# Substitutions in a minibinder against a ferritin-like diiron domain-containing protein

The target was a ferritin-like diiron domain-containing protein.

Target sequence: MGVQELIERLNEALGWELRAVNMYAHYAANIQGINRLQLDPMFTGEATESLAHADVVRRAIVKLGGVPVTERNPHPIVHTTEYKAMLERSLETETKAAEVYSNIIQLVEKAGDQEMYDAIEQIYLAELRSLEDLRLILA

Starting binder sequence: GEAEREETKENLAFSKRMHRLMGRRYRFHRRRYYRLKREHGDSPATEEAAKENAAALKLFKIAKAVLKLVEAILARANQ

Folding the sequences together gives this model.
Amino acid sequence: MGVQELIERLNEALGWELRAVNMYAHYAANIQGINRLQLDPMFTGEATESLAHADVVRRAIVKLGGVPVTERNPHPIVHTTEYKAMLERSLETETKAAEVYSNIIQLVEKAGDQEMYDAIEQIYLAELRSLEDLRLILA
Amino acid sequence: GEAEREETKENLAFSKRMHRLMGRRYRFHRRRYYRLKREHGDSPATEEAAKENAAALKLFKIAKAVLKLVEAILARANQ
Repeated sequence: MGVQELIERLNEALGWELRAVNMYAHYAANIQGINRLQLDPMFTGEATESLAHADVVRRAIVKLGGVPVTERNPHPIVHTTEYKAMLERSLETETKAAEVYSNIIQLVEKAGDQEMYDAIEQIYLAELRSLEDLRLILA
Repeated sequence: GEAEREETKENLAFSKRMHRLMGRRYRFHRRRYYRLKREHGDSPATEEAAKENAAALKLFKIAKAVLKLVEAILARANQ
């Protein structure tokens, strides 16, 4: 039953995307100082992008006959007002997401749904770009 | 003071990296937009790319402004 494994992996990704929405919204609201000018809109955009990714994944789960999770991944979101800590937590989150999506893309490829494959591939590539970006800006 | 100058040097280094990143993102989106415009005209895909390019330009302008601000703060601290 390859479909059930795919549904489970998609739900794992959905949980992490919902967590990312909360985390990025939290950091956007809490960023302080001169770095707020850039990081507020950057984190706000990441929250919006994570929600868009969540919608794609949610709809894929429904298409497969699964039930999408309604709660974010329970891994704690660490409160901070320090921008480096926020970026480090962002890197951890995007790294986990990329790992989950790398597994999903293999499963979707085997399932033969080209429309789903294209949508998931675009998310995976976005996660990889986010990793590269975060590594570039972290000191 | 010393602590303020050290913090500003850290902010300068970070601001330079942000400016570099936002410039790369803007040039990527600009190139994508013009390619789609040339190939497909004013299609829905081109309109979406136009929005993405405008957003990337806005962030690039902010990054440049912040870099200049941090440079000015550091220069004043050194006088």

All structures and effects on binding were computed rather than measured, and are best read as plausible estimates.

## Helix 1 of the binder

Once Arg24His was introduced into the starting binder, which served as the initial reference, the predicted interaction remained essentially unaltered. Arg24 had only grazed the target's Glu132, Asp133 and Leu136, and the shorter, mostly uncharged histidine made no lasting contact. There was apparently little to lose, and the reference kept arginine.

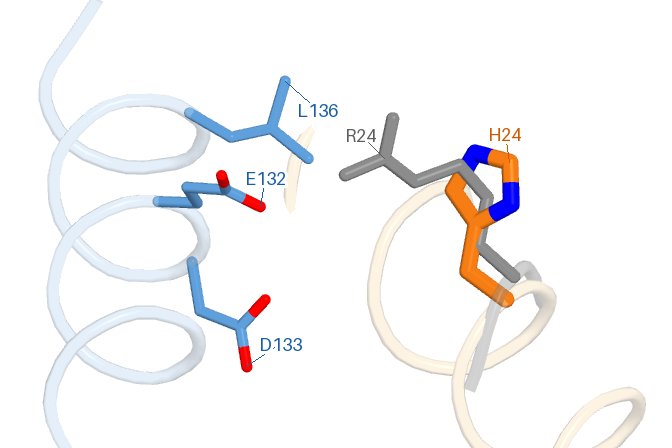
Arg24His, with the old side chain in gray, the new one in orange, and target residues Glu132, Asp133 and Leu136 in blue. The close-ups each come from a single predicted structure, whose polar contacts are dashed; the text goes by what most predictions agree on, which may be fewer bonds.

The modelled interface after Phe14Tyr was much less stable, and the substitution was dropped. Phe14 had nestled among the target's Asn35, Leu39, Tyr83, Leu87 and Ile137, whereas tyrosine could not be placed reliably. Tyrosine differs only by a hydroxyl, so this largely nonpolar pocket may have lacked the room or a hydrogen-bond partner for that group.

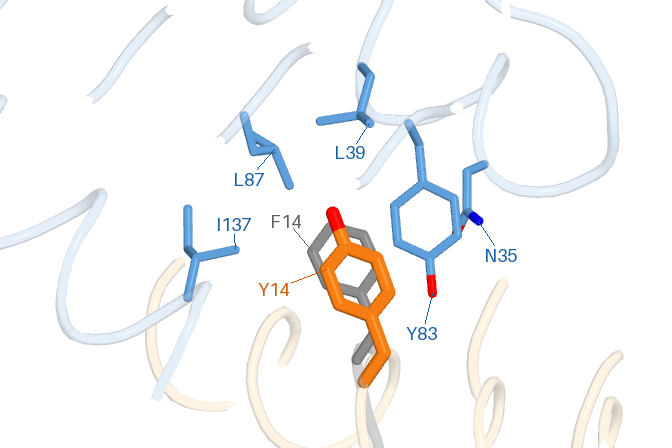
Phe14Tyr with target residues Asn35, Leu39, Tyr83, Leu87 and Ile137.

## The patch at target Ile34 and positions outside the interface

For predicted binding to the target, Ala65Thr in helix 2 was neutral. Neither side chain engaged the target steadily, which probably explained the tolerance. A hydrogen bond from binder Asn11 to target Asn35 disappeared without evident cost, and the reference stayed as it was.

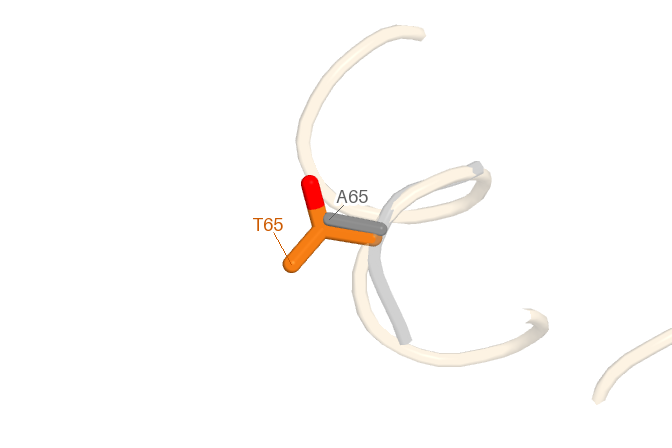
Ala65Thr, with no target residue near enough to be drawn.

When Leu69Gly was applied to helix 2, computed binding stayed flat. Leu69 had rested against target Ile34, a contact that glycine, having no side chain, gave up. Elsewhere, binder Arg25 gained a salt bridge to target Glu46, and binder Asn11 lost its hydrogen bond to target Asn35. Either the leucine contributed little or these changes offset one another. The reference kept Leu69.

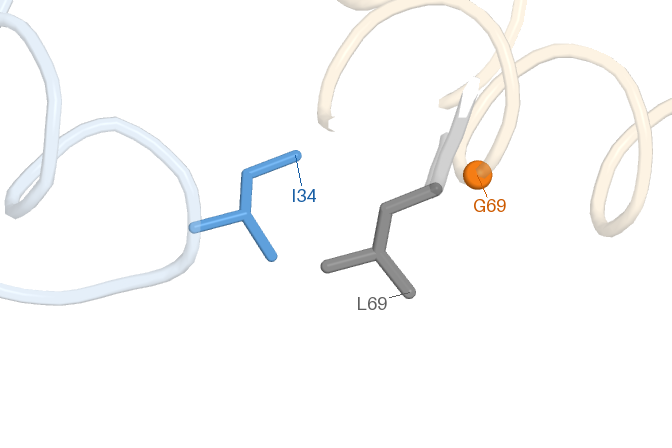
Leu69Gly with target residue Ile34.

The Val70Leu variant was predicted to bind more tightly than the reference. Both side chains at this helix 2 position lay against target Ile34, but the longer leucine may have fitted that hydrophobic surface more closely. The salt bridge from binder Arg25 to target Glu46 also appeared, although it had accompanied no gain in the preceding design. The Leu70 design became the reference.

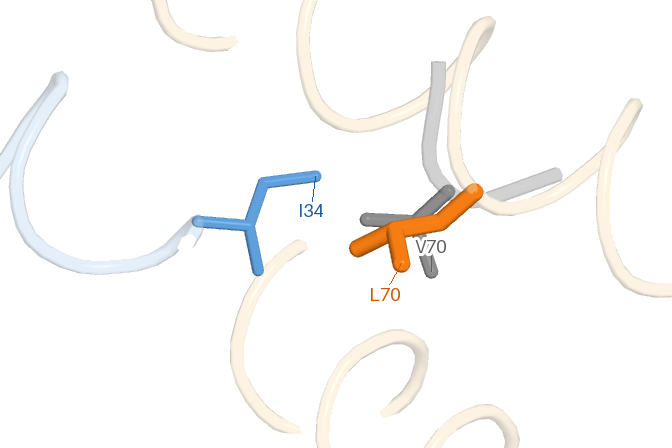
Val70Leu with target residue Ile34.

Carrying Tyr34Leu in helix 1, the binder formed a modelled interaction that roughly matched that of the reference. Binder position 34 had no persistent contact with the target as either tyrosine or leucine, so the ring seemed dispensable. Binder Arg24 settled against target Glu132 to no clear benefit, and the substitution was not retained.

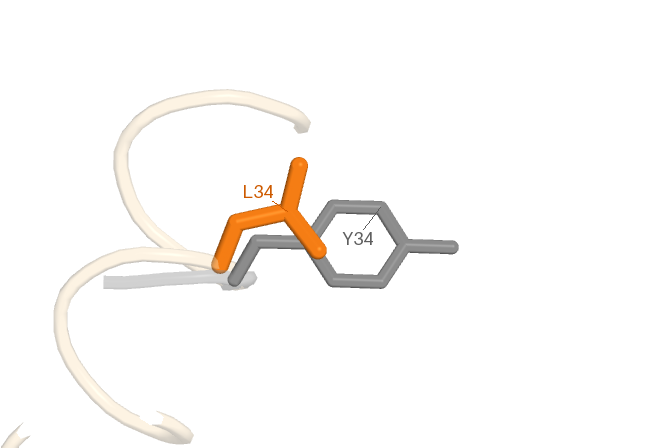
Tyr34Leu in the binder, with no target residue within drawing range.

Once Ala56Met/Leu70Val was introduced into helix 2, the predicted interaction weakened. Neither alanine nor methionine at position 56 held a target contact. Val70 still met target Ile34, while binder Phe14 lost touch with target Ile137. Because valine had already fared worse than leucine in a direct comparison, the reversion was the likelier cause, although an effect of Met56 could not be excluded. Neither substitution was kept.

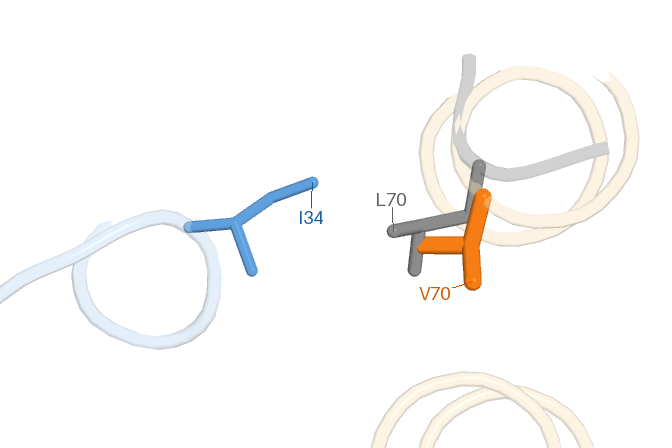
Leu70Val with target residue Ile34.

## Charged positions along helix 1

The modelled interface after Arg24Lys/Ile62Glu was about as stable as before. In this reference, Arg24 formed salt bridges with target Glu132 and Asp133, and lysine, also positively charged, preserved them. In helix 2, Ile62 had only brushed target Leu37 and Gln38, and glutamate found no steady partner. Binder Leu59 also lost its contact with target Pro41. The pair was tolerated but was not carried forward.

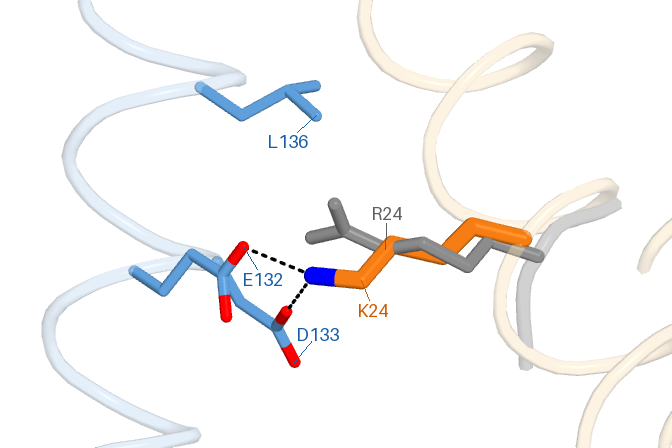
Arg24Lys with target residues Glu132, Asp133 and Leu136.

For predicted binding, Arg17Trp was severely detrimental. Arg17 had donated a hydrogen bond to the backbone of target Ile137 and lain along Ile137 and Ala139, while tryptophan made no stable contact. Binder Met18 and Leu21 also parted from target Leu39 and Leu136, respectively, although binder Ile62 gained contact with target Gln38. The rigid indole probably could not reproduce the way a long, flexible arginine reached the backbone at the end of the target helix. Arg17 was retained.

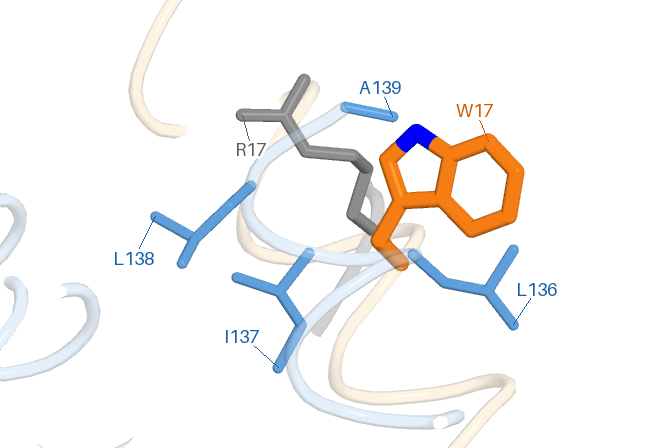
Arg17Trp with target residues Leu136, Ile137, Leu138 and Ala139.

With Glu10Asp applied to the binder, binding was expected to stay level. Glu10 had leaned on target Lys84 and formed a salt bridge with it. The shorter aspartate gave up the packing, kept the salt bridge and added a hydrogen bond to target Tyr83. Either acid thus seemed to suit the site, and the reference was unchanged.

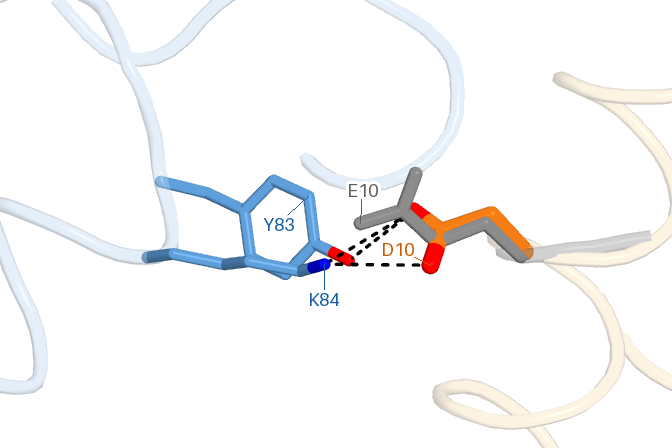
Glu10Asp with target residues Tyr83 and Lys84.

## Helix 2 along target Ile34, Leu37 and Gln38

The Leu70Phe variant was predicted to bind less tightly than the reference. Like leucine, phenylalanine touched target Ile34, but binder Val66 lost its contacts with target Ile34 and Leu37, and binder Asn11 lost its hydrogen bond to target Asn35. The bulky ring may have held the neighboring helical turn away from the target. Together with the valine result, this suggested a preference for an intermediate size, and Leu70 stayed.

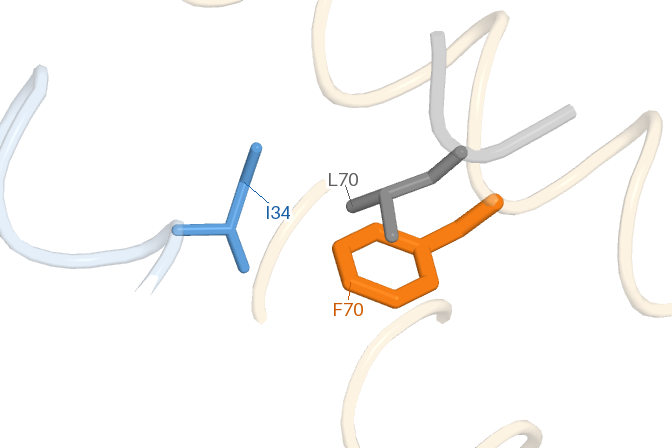
Leu70Phe with target residue Ile34.

Carrying Ile62His/Ala63Gly, the binder formed a computed interaction far weaker than that of the reference, and the pair was discarded. The local changes were small: His62 grazed target Leu37 where isoleucine had grazed Leu37 and Gln38, and position 63 remained in marginal contact with target Gln38. Farther away, binder Arg17 stopped packing against target Ile137 and binder Val66 left target Ile34, while binder Ser15 gained a hydrogen bond to target Gln38. Glycine may have loosened the helix, or histidine may have fitted poorly, but neither was tested alone.

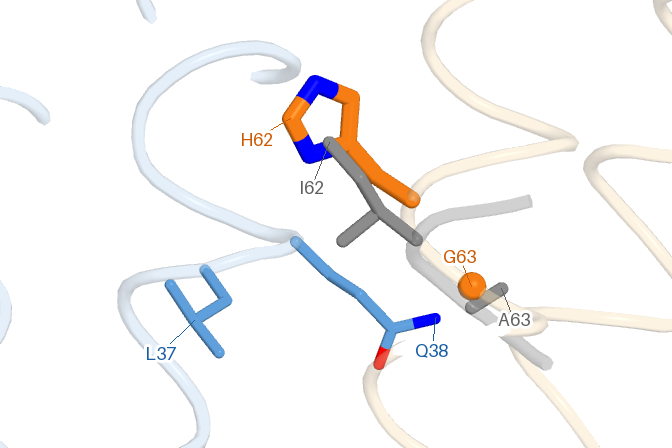
Ile62His/Ala63Gly with target residues Leu37 and Gln38.

## The central face of helix 1

Once Ser15Asn was introduced, the predicted interaction strengthened. Ser15 had only just reached target Gln38, whereas the longer asparagine formed a hydrogen bond with target Asn35. Helix 2 also changed its hold on target Gln38: binder Leu59 and Ala63 gained backbone hydrogen bonds to it and Ile62 settled against it, while Val66 lost contact with it. The amide plausibly complemented this polar part of the target better than the short hydroxyl side chain. This design became the reference.

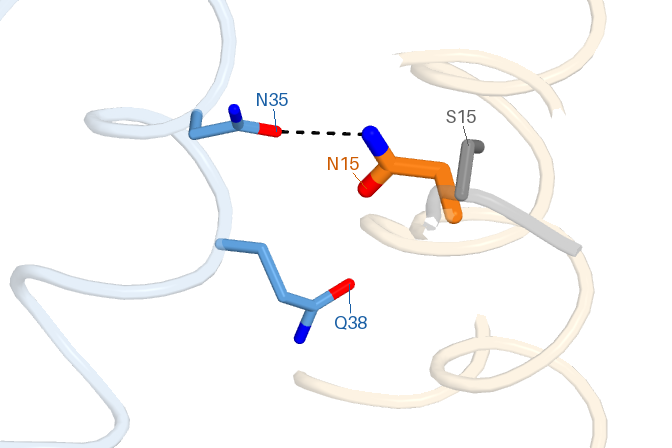
Ser15Asn with target residues Asn35 and Gln38.

The modelled interface after Met18Phe/Leu21Val was more stable. Met18 had contacted target Gln38 and Ile137, and phenylalanine extended that footprint to Leu39 and Met42. Val21 kept the contacts that leucine had made with target Asp133, Leu136 and Ile137. Binder Asn15 added a hydrogen bond to target Gln38, and binder Phe28 and Leu59 met target Arg129 and Met42, respectively. The backbone hydrogen bonds from helix 2 to target Gln38 were lost, as was the contact of binder Ile62 with target Leu37.

The ring may have filled the hydrophobic surface more completely, with the smaller valine leaving it room, but their separate contributions were not resolved. Both substitutions passed into the reference.

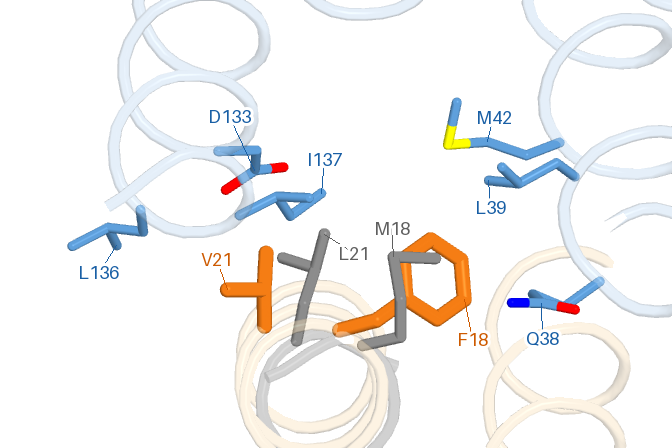
Met18Phe/Leu21Val with target residues Gln38, Leu39, Met42, Asp133, Leu136 and Ile137.

## The peripheral part of helix 2

For predicted binding to the target, Glu47Gln was neutral. Neither glutamate nor glutamine made a sustained target contact, so removing the charge presumably had little bearing on the interface. The reference kept Glu47.

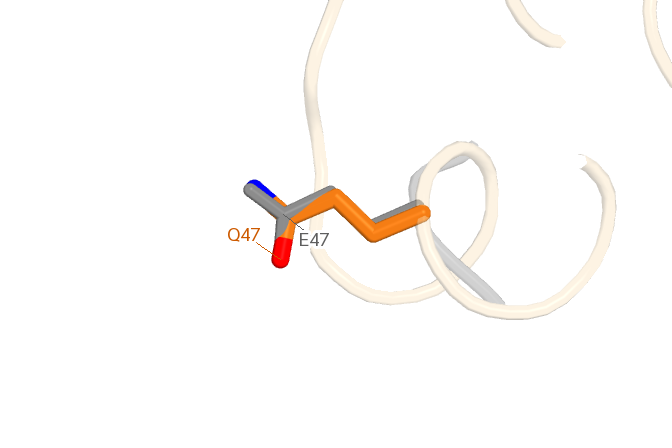
Glu47Gln, with no target residue close enough to appear.

When Glu47Gln/Glu52Lys was applied, computed binding again stayed flat. Position 47 remained uninvolved, but Lys52 formed a salt bridge with target Glu49, where Glu52 had had no steady partner. Ion pairs at the edge of an interface often yield little because water competes for both charges, which may have been the case here. The pair was not adopted.

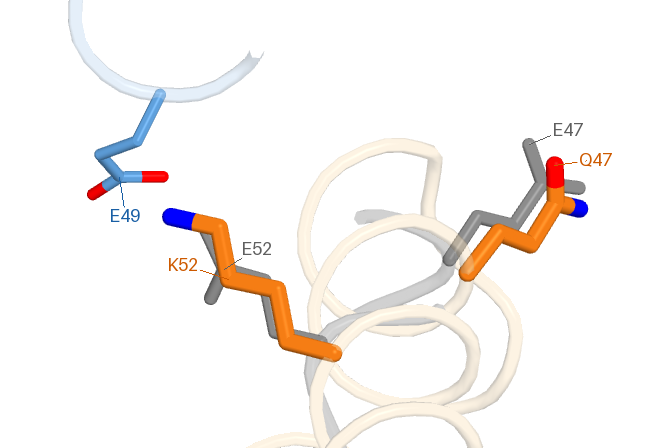
Glu47Gln/Glu52Lys with target residue Glu49.

## The interface as a whole

The best design of the series carried Ser15Asn/Met18Phe/Leu21Val/Val70Leu. It was predicted to bind far better than the starting binder, and its interface was modelled with confidence.

Final binder sequence: GEAEREETKENLAFNKRFHRVMGRRYRFHRRRYYRLKREHGDSPATEEAAKENAAALKLFKIAKAVLKLLEAILARANQ

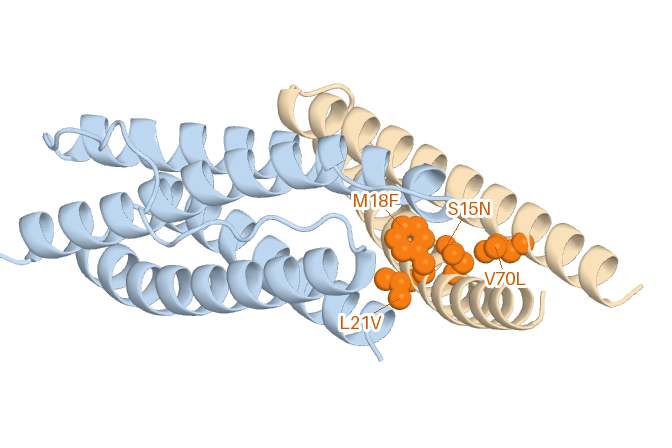
The whole final complex, with the target in pale blue, the binder in pale orange, and side chains that differ from the start as orange spheres.

The predictions favored a hydrophobic center on binder helix 1. Phe14 occupied the pocket lined by target Leu39, Tyr83, Leu87 and Ile137, and the combination of aromatic Phe18 and compact Val21 extended the nonpolar contact across target Met42 and Leu136. Hydrogen bonds flanked this center, from an amide at binder position 15 to target Asn35 and Gln38, and from an arginine at position 17 to the backbone of target Ile137. On helix 2, leucine at position 70 suited target Ile34 better than valine or phenylalanine did, while the aliphatic Leu59, Ile62 and Val66 lined the target from Leu37 to Met42.

Peripheral positions were more forgiving. Binder Arg24 and Arg25 paired with target Asp133, and Arg25 also with target Glu46, yet the substitutions tried at binder positions 10, 24, 34, 47, 52, 65 and 69 made little predicted difference, even when a salt bridge was added. The predictions argued against valine or phenylalanine at position 70, and most strongly against a hydroxyl on the ring at position 14, tryptophan in place of Arg17, and histidine at position 62 combined with glycine at position 63.